The starting design is a 77-residue minibinder that rests two helices and their connecting loop against translation initiation factor IF-1 from Pseudomonadota.

Target sequence: MAKEEMLEFEGVVDEVLPDARCRVKLDNGHMVIAYTSGRMKKNRIRILAGDKVTVEMTPYDLDKGRINFRHKDTRAPTPGSGQRRPPQRRFR

Starting binder: QKKKEKEKIKKKVKKEIKKIIKKLIKLKMSDEAKKSILHKIVKVKVRKFLGGKEDEELVESAFEEALKLLKEEEAKQ

Structure prediction before any mutation:
């Protein structure tokens, strides 16, 4: 097991694919196909396009990765609004 | 001396990344993405050979050599 050789990248889910796969655009611009981890599947963590995720990859297969974390505190629609309502327009 | 140990580690990293570079070049990605990925790979490999210790100077030195190898492999394309 080469866990000390695992690379981690942050990225944004570009598209959700069938069979628990996602296309993820890494912060360096590289596109990978990533699978959700078994822990995330067991915990029913839903991954949607636009979610910020952490992807694990081995140096030996750089086209594929595994999503091991979804960042819940993404800067999606509500920074600074102070509102509890998700993703609506800002309060006017 | 520590310098001799660091040169040994750089040689080990270089040997291991040659195979990875050949795969990296075959992927469709930008030069910026290739460099970013290669840097992380070098960092992980150096850290592995140092038993988990961080040595940023050694990483950068090994990365310079890795970039040279990357350019050499790209020239073969």
């Amino acid at each position: 097991m080469a866990k000390e050789e695992m690379l981690e990248f942050e990225g944004v889910v570009d598209e959700v694919l069938p069979d628990a796969r996602c296309r993820v655009k890494l912060d360096n611009g590289h596109m990978v196909i990533a699978y959700t981890s078994g822990r995330m599947k067991k915990n029913r963590i839903r991954i949607l396009a636009g979610d910020k995720v952490t992807v694990e990859m081995t140096p030996y297969d750089l086209d594929k990765g595994r999503i091991n974390f979804r960042h819940k505190d993404t800067r999606a629609p509500t920074p600074g609004s102070g509102q509890r309502r998700p993703p609506q327009r800002r309060f006017r | 001396q520590k310098k001799k140990e660091k040169e040994k580690i750089k040689k080990k990293v270089k040997k291991e990344i040659k195979k990875i570079i050949k795969k990296l070049i075959k992927l469709k990605m930008s030069d910026e993405a290739k460099k970013s990925i290669l840097h992380k790979i070098v960092k992980v490999k150096v850290r592995k050979f140092l038993g988990g210790k961080e040595d940023e100077e050694l990483v950068e030195s090994a990365f310079e050599e890795a970039l040279k190898l990357l350019k050499e492999e790209e020239a073969k394309q």

The binder's second helix supplies most of the interface. Its Ala33 and Ser36 lie against target Asn28, while Ile37, Ile41 and Val44 cover a patch that includes target Leu7, Phe9, Pro59 and Leu62. Further along, Lys45 and Lys48 form salt bridges with target Glu5. The first helix and the loop meet target His30, Pro59, Tyr60, Leu62 and Asp63.

All structures and shifts in binding here are computed predictions, unconfirmed by measurement. Each step changes the best binder so far, called the parent.

Q: Is p.Lys23Arg predicted to be favourable or unfavourable for binding?

A: Neither; it looks neutral, and the parent stays. In the first helix, Lys23 only grazes target Tyr60, whereas arginine settles against it. A flat guanidinium group suits an aromatic ring, but the closer contact brings no evident gain.

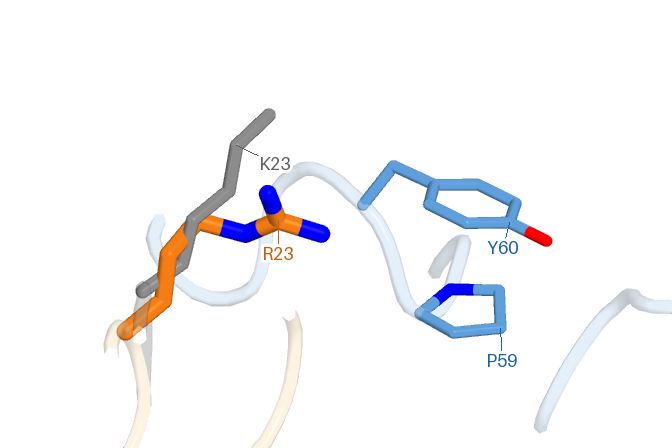
The p.Lys23Arg change beside target Pro59 and Tyr60, with the old side chain gray, the new one orange and target residues blue. Only one of the repeated predictions is pictured each time, with dashes for its possible hydrogen bonds; the text counts only contacts that most of the models share.

Q: Is p.Lys23Ser + p.Ala33Leu + p.Ile41Val likely to harm binding?

A: Yes, likely very harmful, and the set is dropped. In the parent, Ala33 fits against target Asn28 and His30, and Ile41 against target Leu7 and Pro59. The variant cannot be placed reliably. Crowding at 33 or thinner packing at 41 could be responsible, but this step cannot separate the three changes.

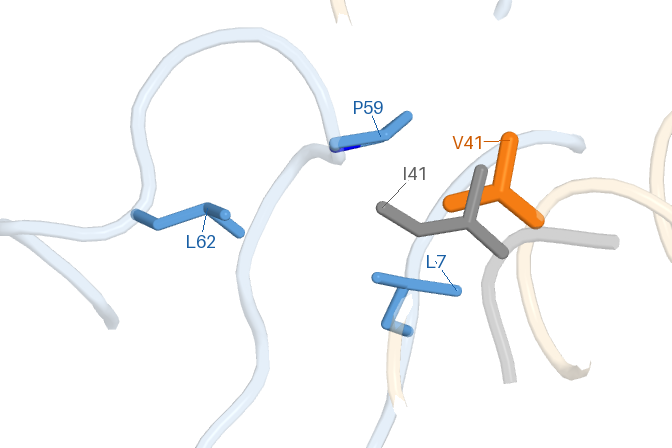
The p.Ile41Val change with target Leu7, Pro59 and Leu62.

Q: Does the p.Lys48Arg variant show enhanced predicted affinity over the parent?

A: No, comparable, so lysine stays. Both side chains lie against target Glu5 and form a salt bridge with it, suggesting that either positive group serves. Binder Leu24 loses contact with target Leu62 at no apparent cost.

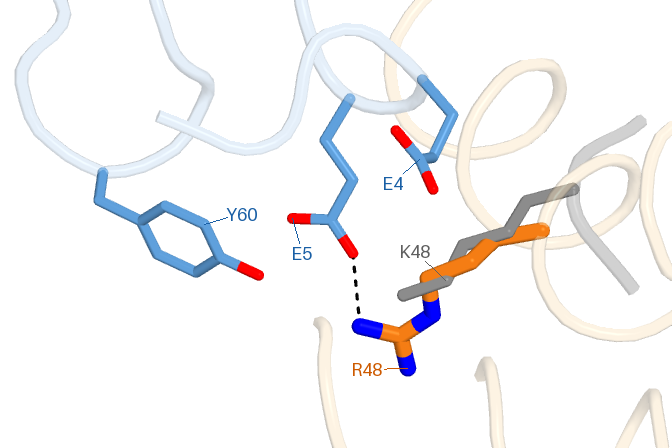
The p.Lys48Arg change with target Glu4, Glu5 and Tyr60.

Q: Should p.Leu24Val + p.Ile37Glu + p.Lys45Arg be favourable or unfavourable for binding?

A: Strongly unfavourable, by prediction, and the parent stands. No dependable bound arrangement emerges. Binder Ile37 normally nestles among target Phe9, His30 and Leu62, where a glutamate would probably pay heavily for burying its charge. It is the natural suspect, although the changes to binder Leu24 and Lys45 may contribute.

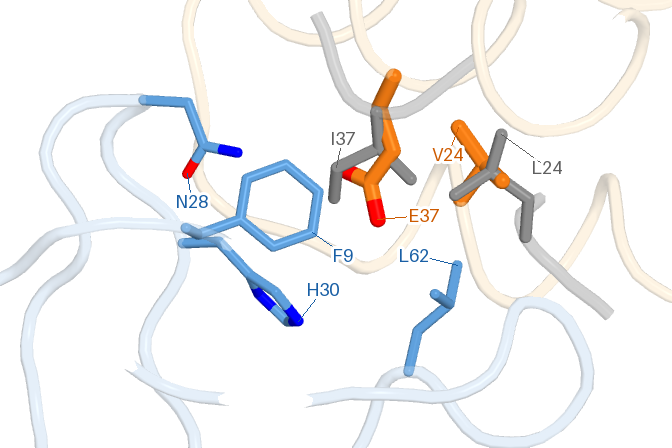
The p.Ile37Glu and p.Leu24Val changes with target Phe9, Asn28, His30 and Leu62.

Q: Is p.Lys40Trp likely to be harmful to binding?

A: Yes, likely harmful, so it is discarded. Binder Lys40 lies along target Phe9 and donates a hydrogen bond to the backbone of target Glu8. With tryptophan, the binder's placement becomes uncertain. The rigid, bulky ring may fit poorly beside a strand that accommodates a slim, flexible chain.

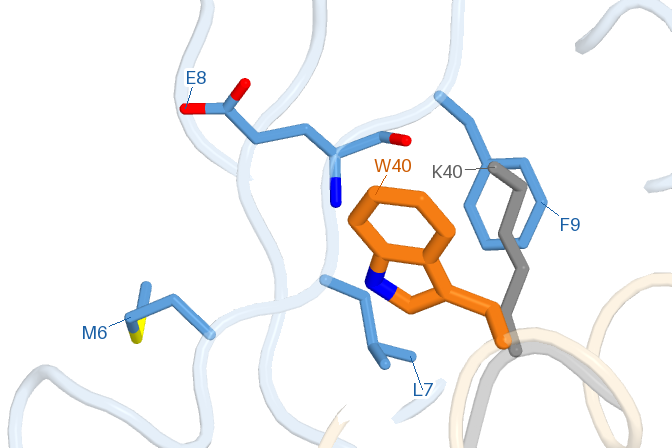
The p.Lys40Trp change with target Met6, Leu7, Glu8 and Phe9.

Q: Does p.Leu24Val + p.Leu27Val enhance modelled affinity over the parent?

A: No, it is comparable, and neither change is kept. Both valines still reach target Leu62, and the one at loop position 27 also retains target Asp63. Smaller hydrophobic side chains seem adequate here. Elsewhere, binder Ile20 leaves target Pro59, and binder Glu16 no longer sits near the like-charged target Glu5.

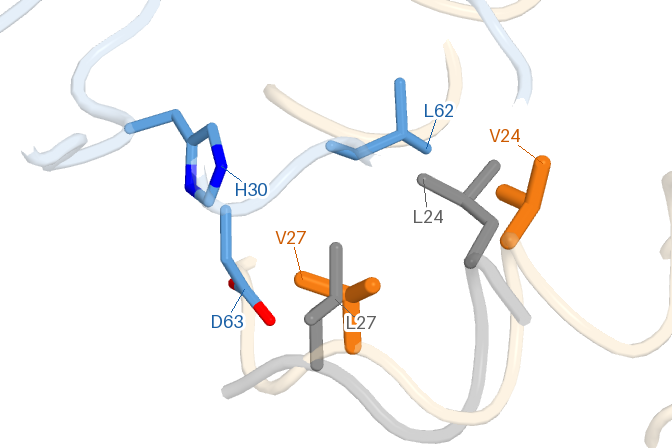
The p.Leu27Val and p.Leu24Val changes with target His30, Leu62 and Asp63.

Q: Is p.Ala33Leu alone expected to be favourable or unfavourable for binding?

A: Unfavourable, so alanine remains. Leucine meets the same target residues, Asn28 and His30, while binder Leu24 loses target Leu62. That loss also accompanies a neutral step, so it is a weak explanation. More plausibly, this end of the second helix lies too close to the target to house leucine comfortably.

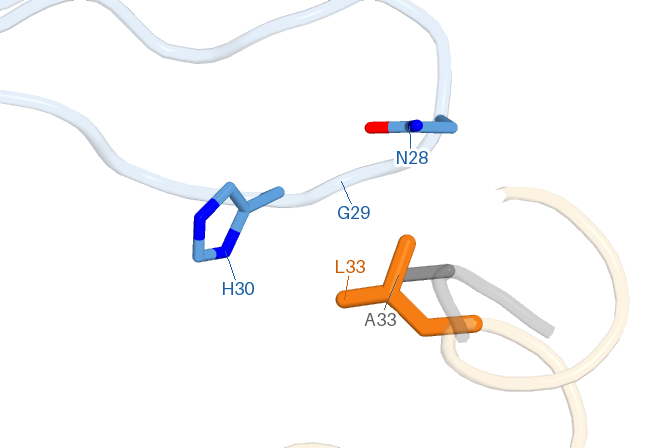
The p.Ala33Leu change with target Asn28, Gly29 and His30.

Q: Is p.Leu27Ile + p.Met29Tyr likely to hurt binding?

A: Yes, likely harmful, and the parent keeps its loop. Tyrosine preserves the contact of Met29 with target His30 and adds a hydrogen bond to the backbone of target Leu62. However, position 27 gives up target Asp63, and binder Leu24 parts from target Leu62. Neither change can be blamed alone, but an added hydrogen bond clearly guarantees nothing.

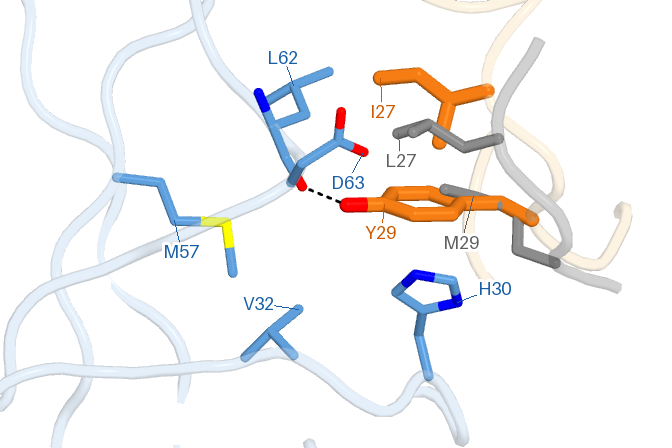
The p.Met29Tyr and p.Leu27Ile changes with target His30, Val32, Met57, Leu62 and Asp63.

Q: Does the p.Glu16Leu + p.Leu27Arg variant have higher computed affinity than the parent?

A: No, comparable, and it is set aside. Leucine at 16 removes a negative charge near target Glu5 but finds no lasting partner. Arginine at 27 keeps target Leu62 and forms a salt bridge with target Asp63. Both look sensible electrostatically, yet exposed charge pairs often yield little, and packing is lost between binder Leu24 and target Leu62 and between binder Lys48 and target Glu5.

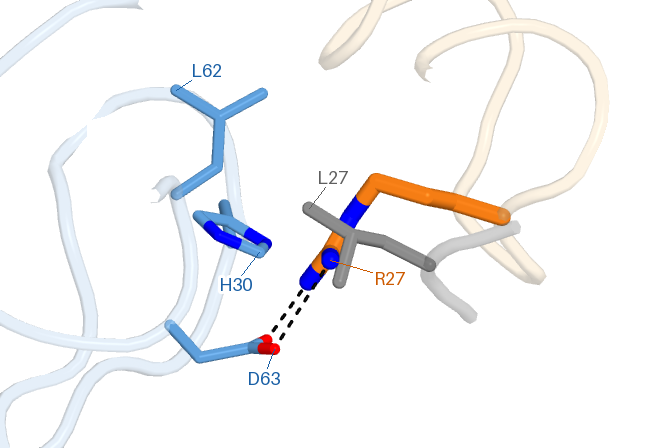
The p.Leu27Arg change with target His30, Leu62 and Asp63.

Q: Is p.Leu27Tyr + p.Ala33Val + p.Lys48Leu favourable or unfavourable for predicted binding?

A: Neither; it looks neutral, leaving the parent in place. Tyrosine adds a hydrogen bond to the backbone of target Leu62, and valine retains target Asn28 and His30. Leucine at 48 trades the salt bridge with target Glu5 for contact with target Glu4, while binder Leu24 and Ile37 lose some packing. Gains and losses may cancel, but the bridge from 48 appears dispensable in this setting.

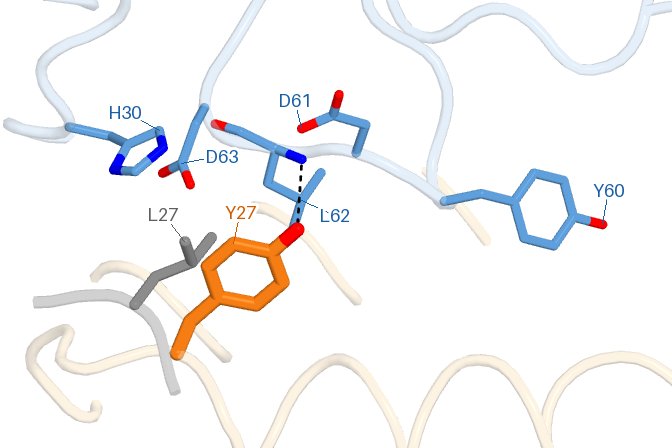
The p.Leu27Tyr change with target His30, Tyr60, Asp61, Leu62 and Asp63.

Q: Is p.Glu16His + p.Ala33Ser likely to be harmful to binding?

A: Yes, likely harmful, and both changes are dropped. In the parent, Glu16 is near target Glu5, and Ala33 touches target Asn28 and His30. The variant's position is too uncertain to read new contacts. Serine may put a hydroxyl where a nonpolar group fits better, though the histidine could equally be at fault.

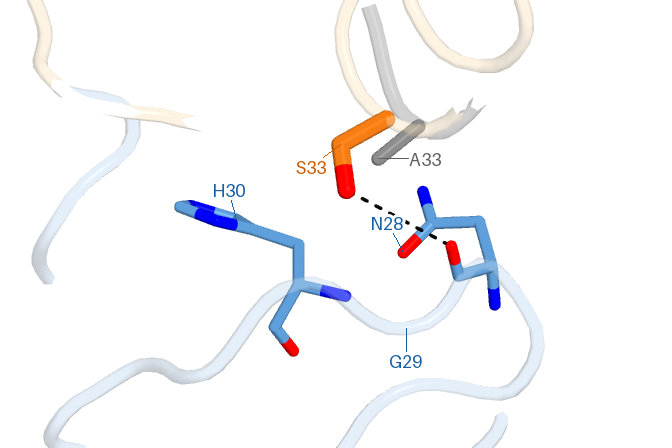
The p.Ala33Ser change with target Asn28, Gly29 and His30.

Q: Does p.Val44Ala + p.Lys45Tyr give enhanced predicted affinity over the parent?

A: No, diminished, so the parent holds. Binder Val44 rests on target Glu5 and Leu7, whereas alanine just brushes Leu7. Tyrosine at 45 still hydrogen-bonds to target Tyr60 and touches Glu5, but cannot form lysine's salt bridge. Lost packing, lost charge pairing or both could explain the decline.

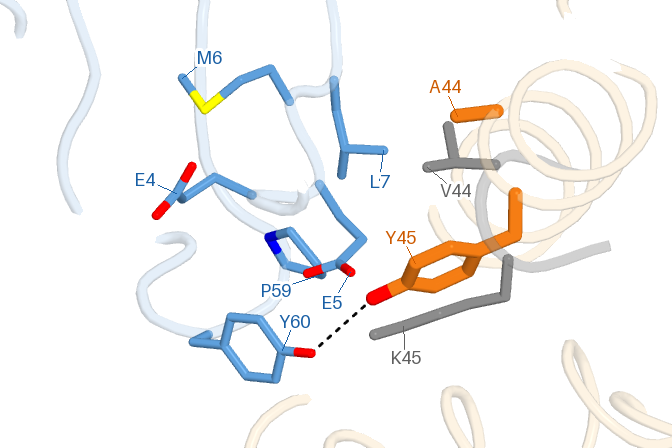
The p.Lys45Tyr and p.Val44Ala changes with target Glu4, Glu5, Met6, Leu7, Pro59 and Tyr60.

Q: Is p.Leu27Met predicted to be favourable or unfavourable for binding?

A: Favourable, and this variant becomes the parent. Methionine stays on target Leu62 but no longer touches target Asp63, and binder Ile20 loses target Pro59. These contacts do not explain the gain. Perhaps a flexible, unbranched hydrophobic chain adapts better to the surface of Leu62.

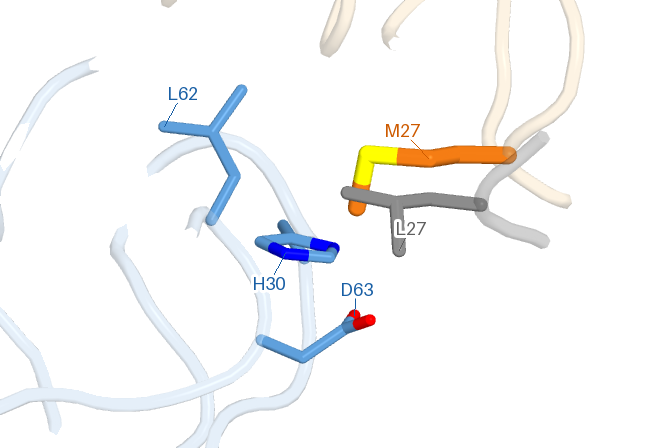
The p.Leu27Met change with target His30, Leu62 and Asp63.

Q: Is p.Glu32Arg + p.Lys40Glu likely to harm binding?

A: No, likely beneficial, and both join Met27 in the new parent. Binder Glu32 has no lasting partner, while arginine lightly touches target Asp27 and Asn28, bringing positive charge toward an acidic residue. Glutamate at 40 keeps target Phe9 but gives up lysine's contacts with target Glu8. Binder Lys23 also gains a hydrogen bond to the backbone of target Tyr60. Either change, or the pair, may be responsible.

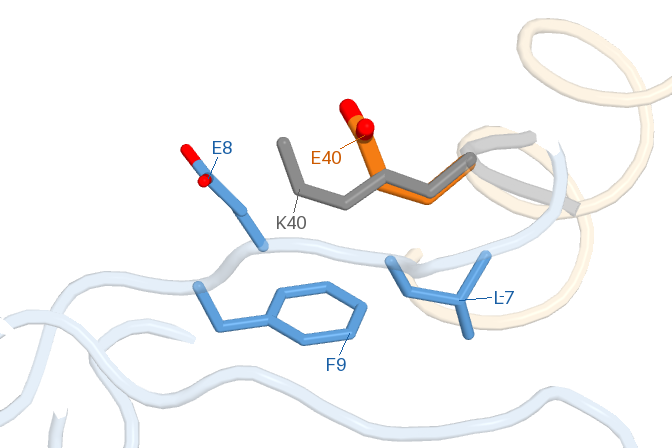
The p.Lys40Glu change with target Leu7, Glu8 and Phe9.

Q: Does the p.Gln1Pro + p.Leu24Met + p.Phe49Tyr variant show enhanced modelled affinity over the parent?

A: Yes, enhanced, and all three are carried forward. Position 1, at the binder's tip, and position 49, in its second helix, make no persistent target contact before or after. Methionine at 24 skims target Leu62 as the parent's leucine does, and the hydrogen bond from binder Lys23 disappears. The contacts leave this improvement unexplained.

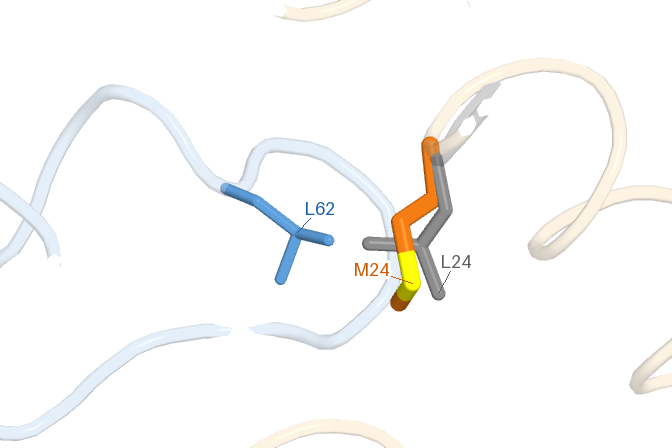
The p.Leu24Met change with target Leu62.

Q: Is p.Ala33Ile + p.Lys45Arg expected to be favourable or unfavourable for binding?

A: Strongly unfavourable, so the parent is retained. Isoleucine keeps target His30 but shifts from target Asn28 to Gly29. Its neighbour, binder Arg32, stops packing against Asn28 and moves a hydrogen bond from the backbone of target Asp27 to that of Asn28. Arginine at 45 loses both the salt bridge to target Glu5 and the hydrogen bond to target Tyr60, merely grazing that tyrosine and target Pro59. Crowding at 33 and lost polar contacts at 45 are both plausible causes.

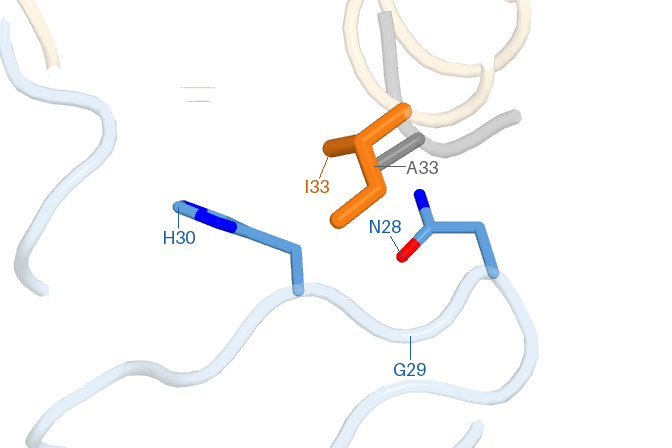
The p.Ala33Ile change with target Asn28, Gly29 and His30.

The best design overall carries p.Gln1Pro + p.Leu24Met + p.Leu27Met + p.Glu32Arg + p.Lys40Glu + p.Phe49Tyr. It is predicted to bind far better than the starting design, and its interface is modelled with confidence.

Final binder: PKKKEKEKIKKKVKKEIKKIIKKMIKMKMSDRAKKSILHEIVKVKVRKYLGGKEDEELVESAFEEALKLLKEEEAKQ

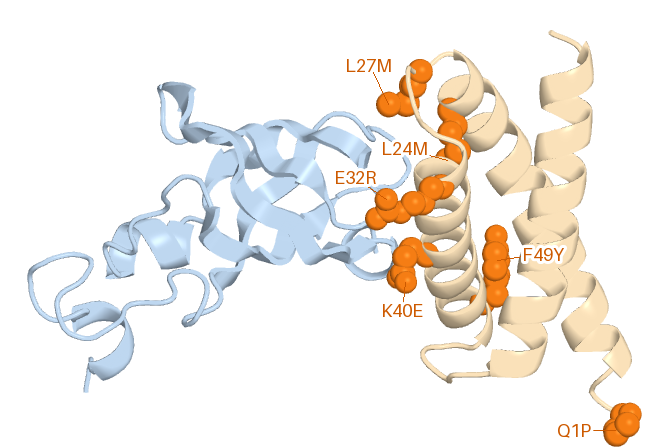
The whole final complex, with the target pale blue, the binder pale orange and side chains that differ from the start as orange spheres.

Against this target, the predictions favour a helix that lays hydrophobic Ile37, Ile41 and Val44 over target Leu7, Phe9, Pro59 and Leu62, with binder Lys45 linking target Glu5 and Tyr60. Every variant that alters these binder positions fares worse, though always with several changes at once. At binder position 33, facing target Asn28 and His30, they favour alanine, with valine tolerated in one combination.

Around that core, they favour methionine at binder position 27 against target Leu62, and the pairing of Arg32, by target Asp27 and Asn28, with Glu40, on target Phe9. Binder Pro1, Met24 and Tyr49 help as a group for reasons that remain unclear, while position 48 tolerates some variety.

The predictions argue against leucine at binder position 33 and tryptophan at 40, each harmful alone. Less directly, they discourage isoleucine or serine at 33, a charge at 37, smaller side chains at 41 and 44, and replacing Lys45, even with arginine.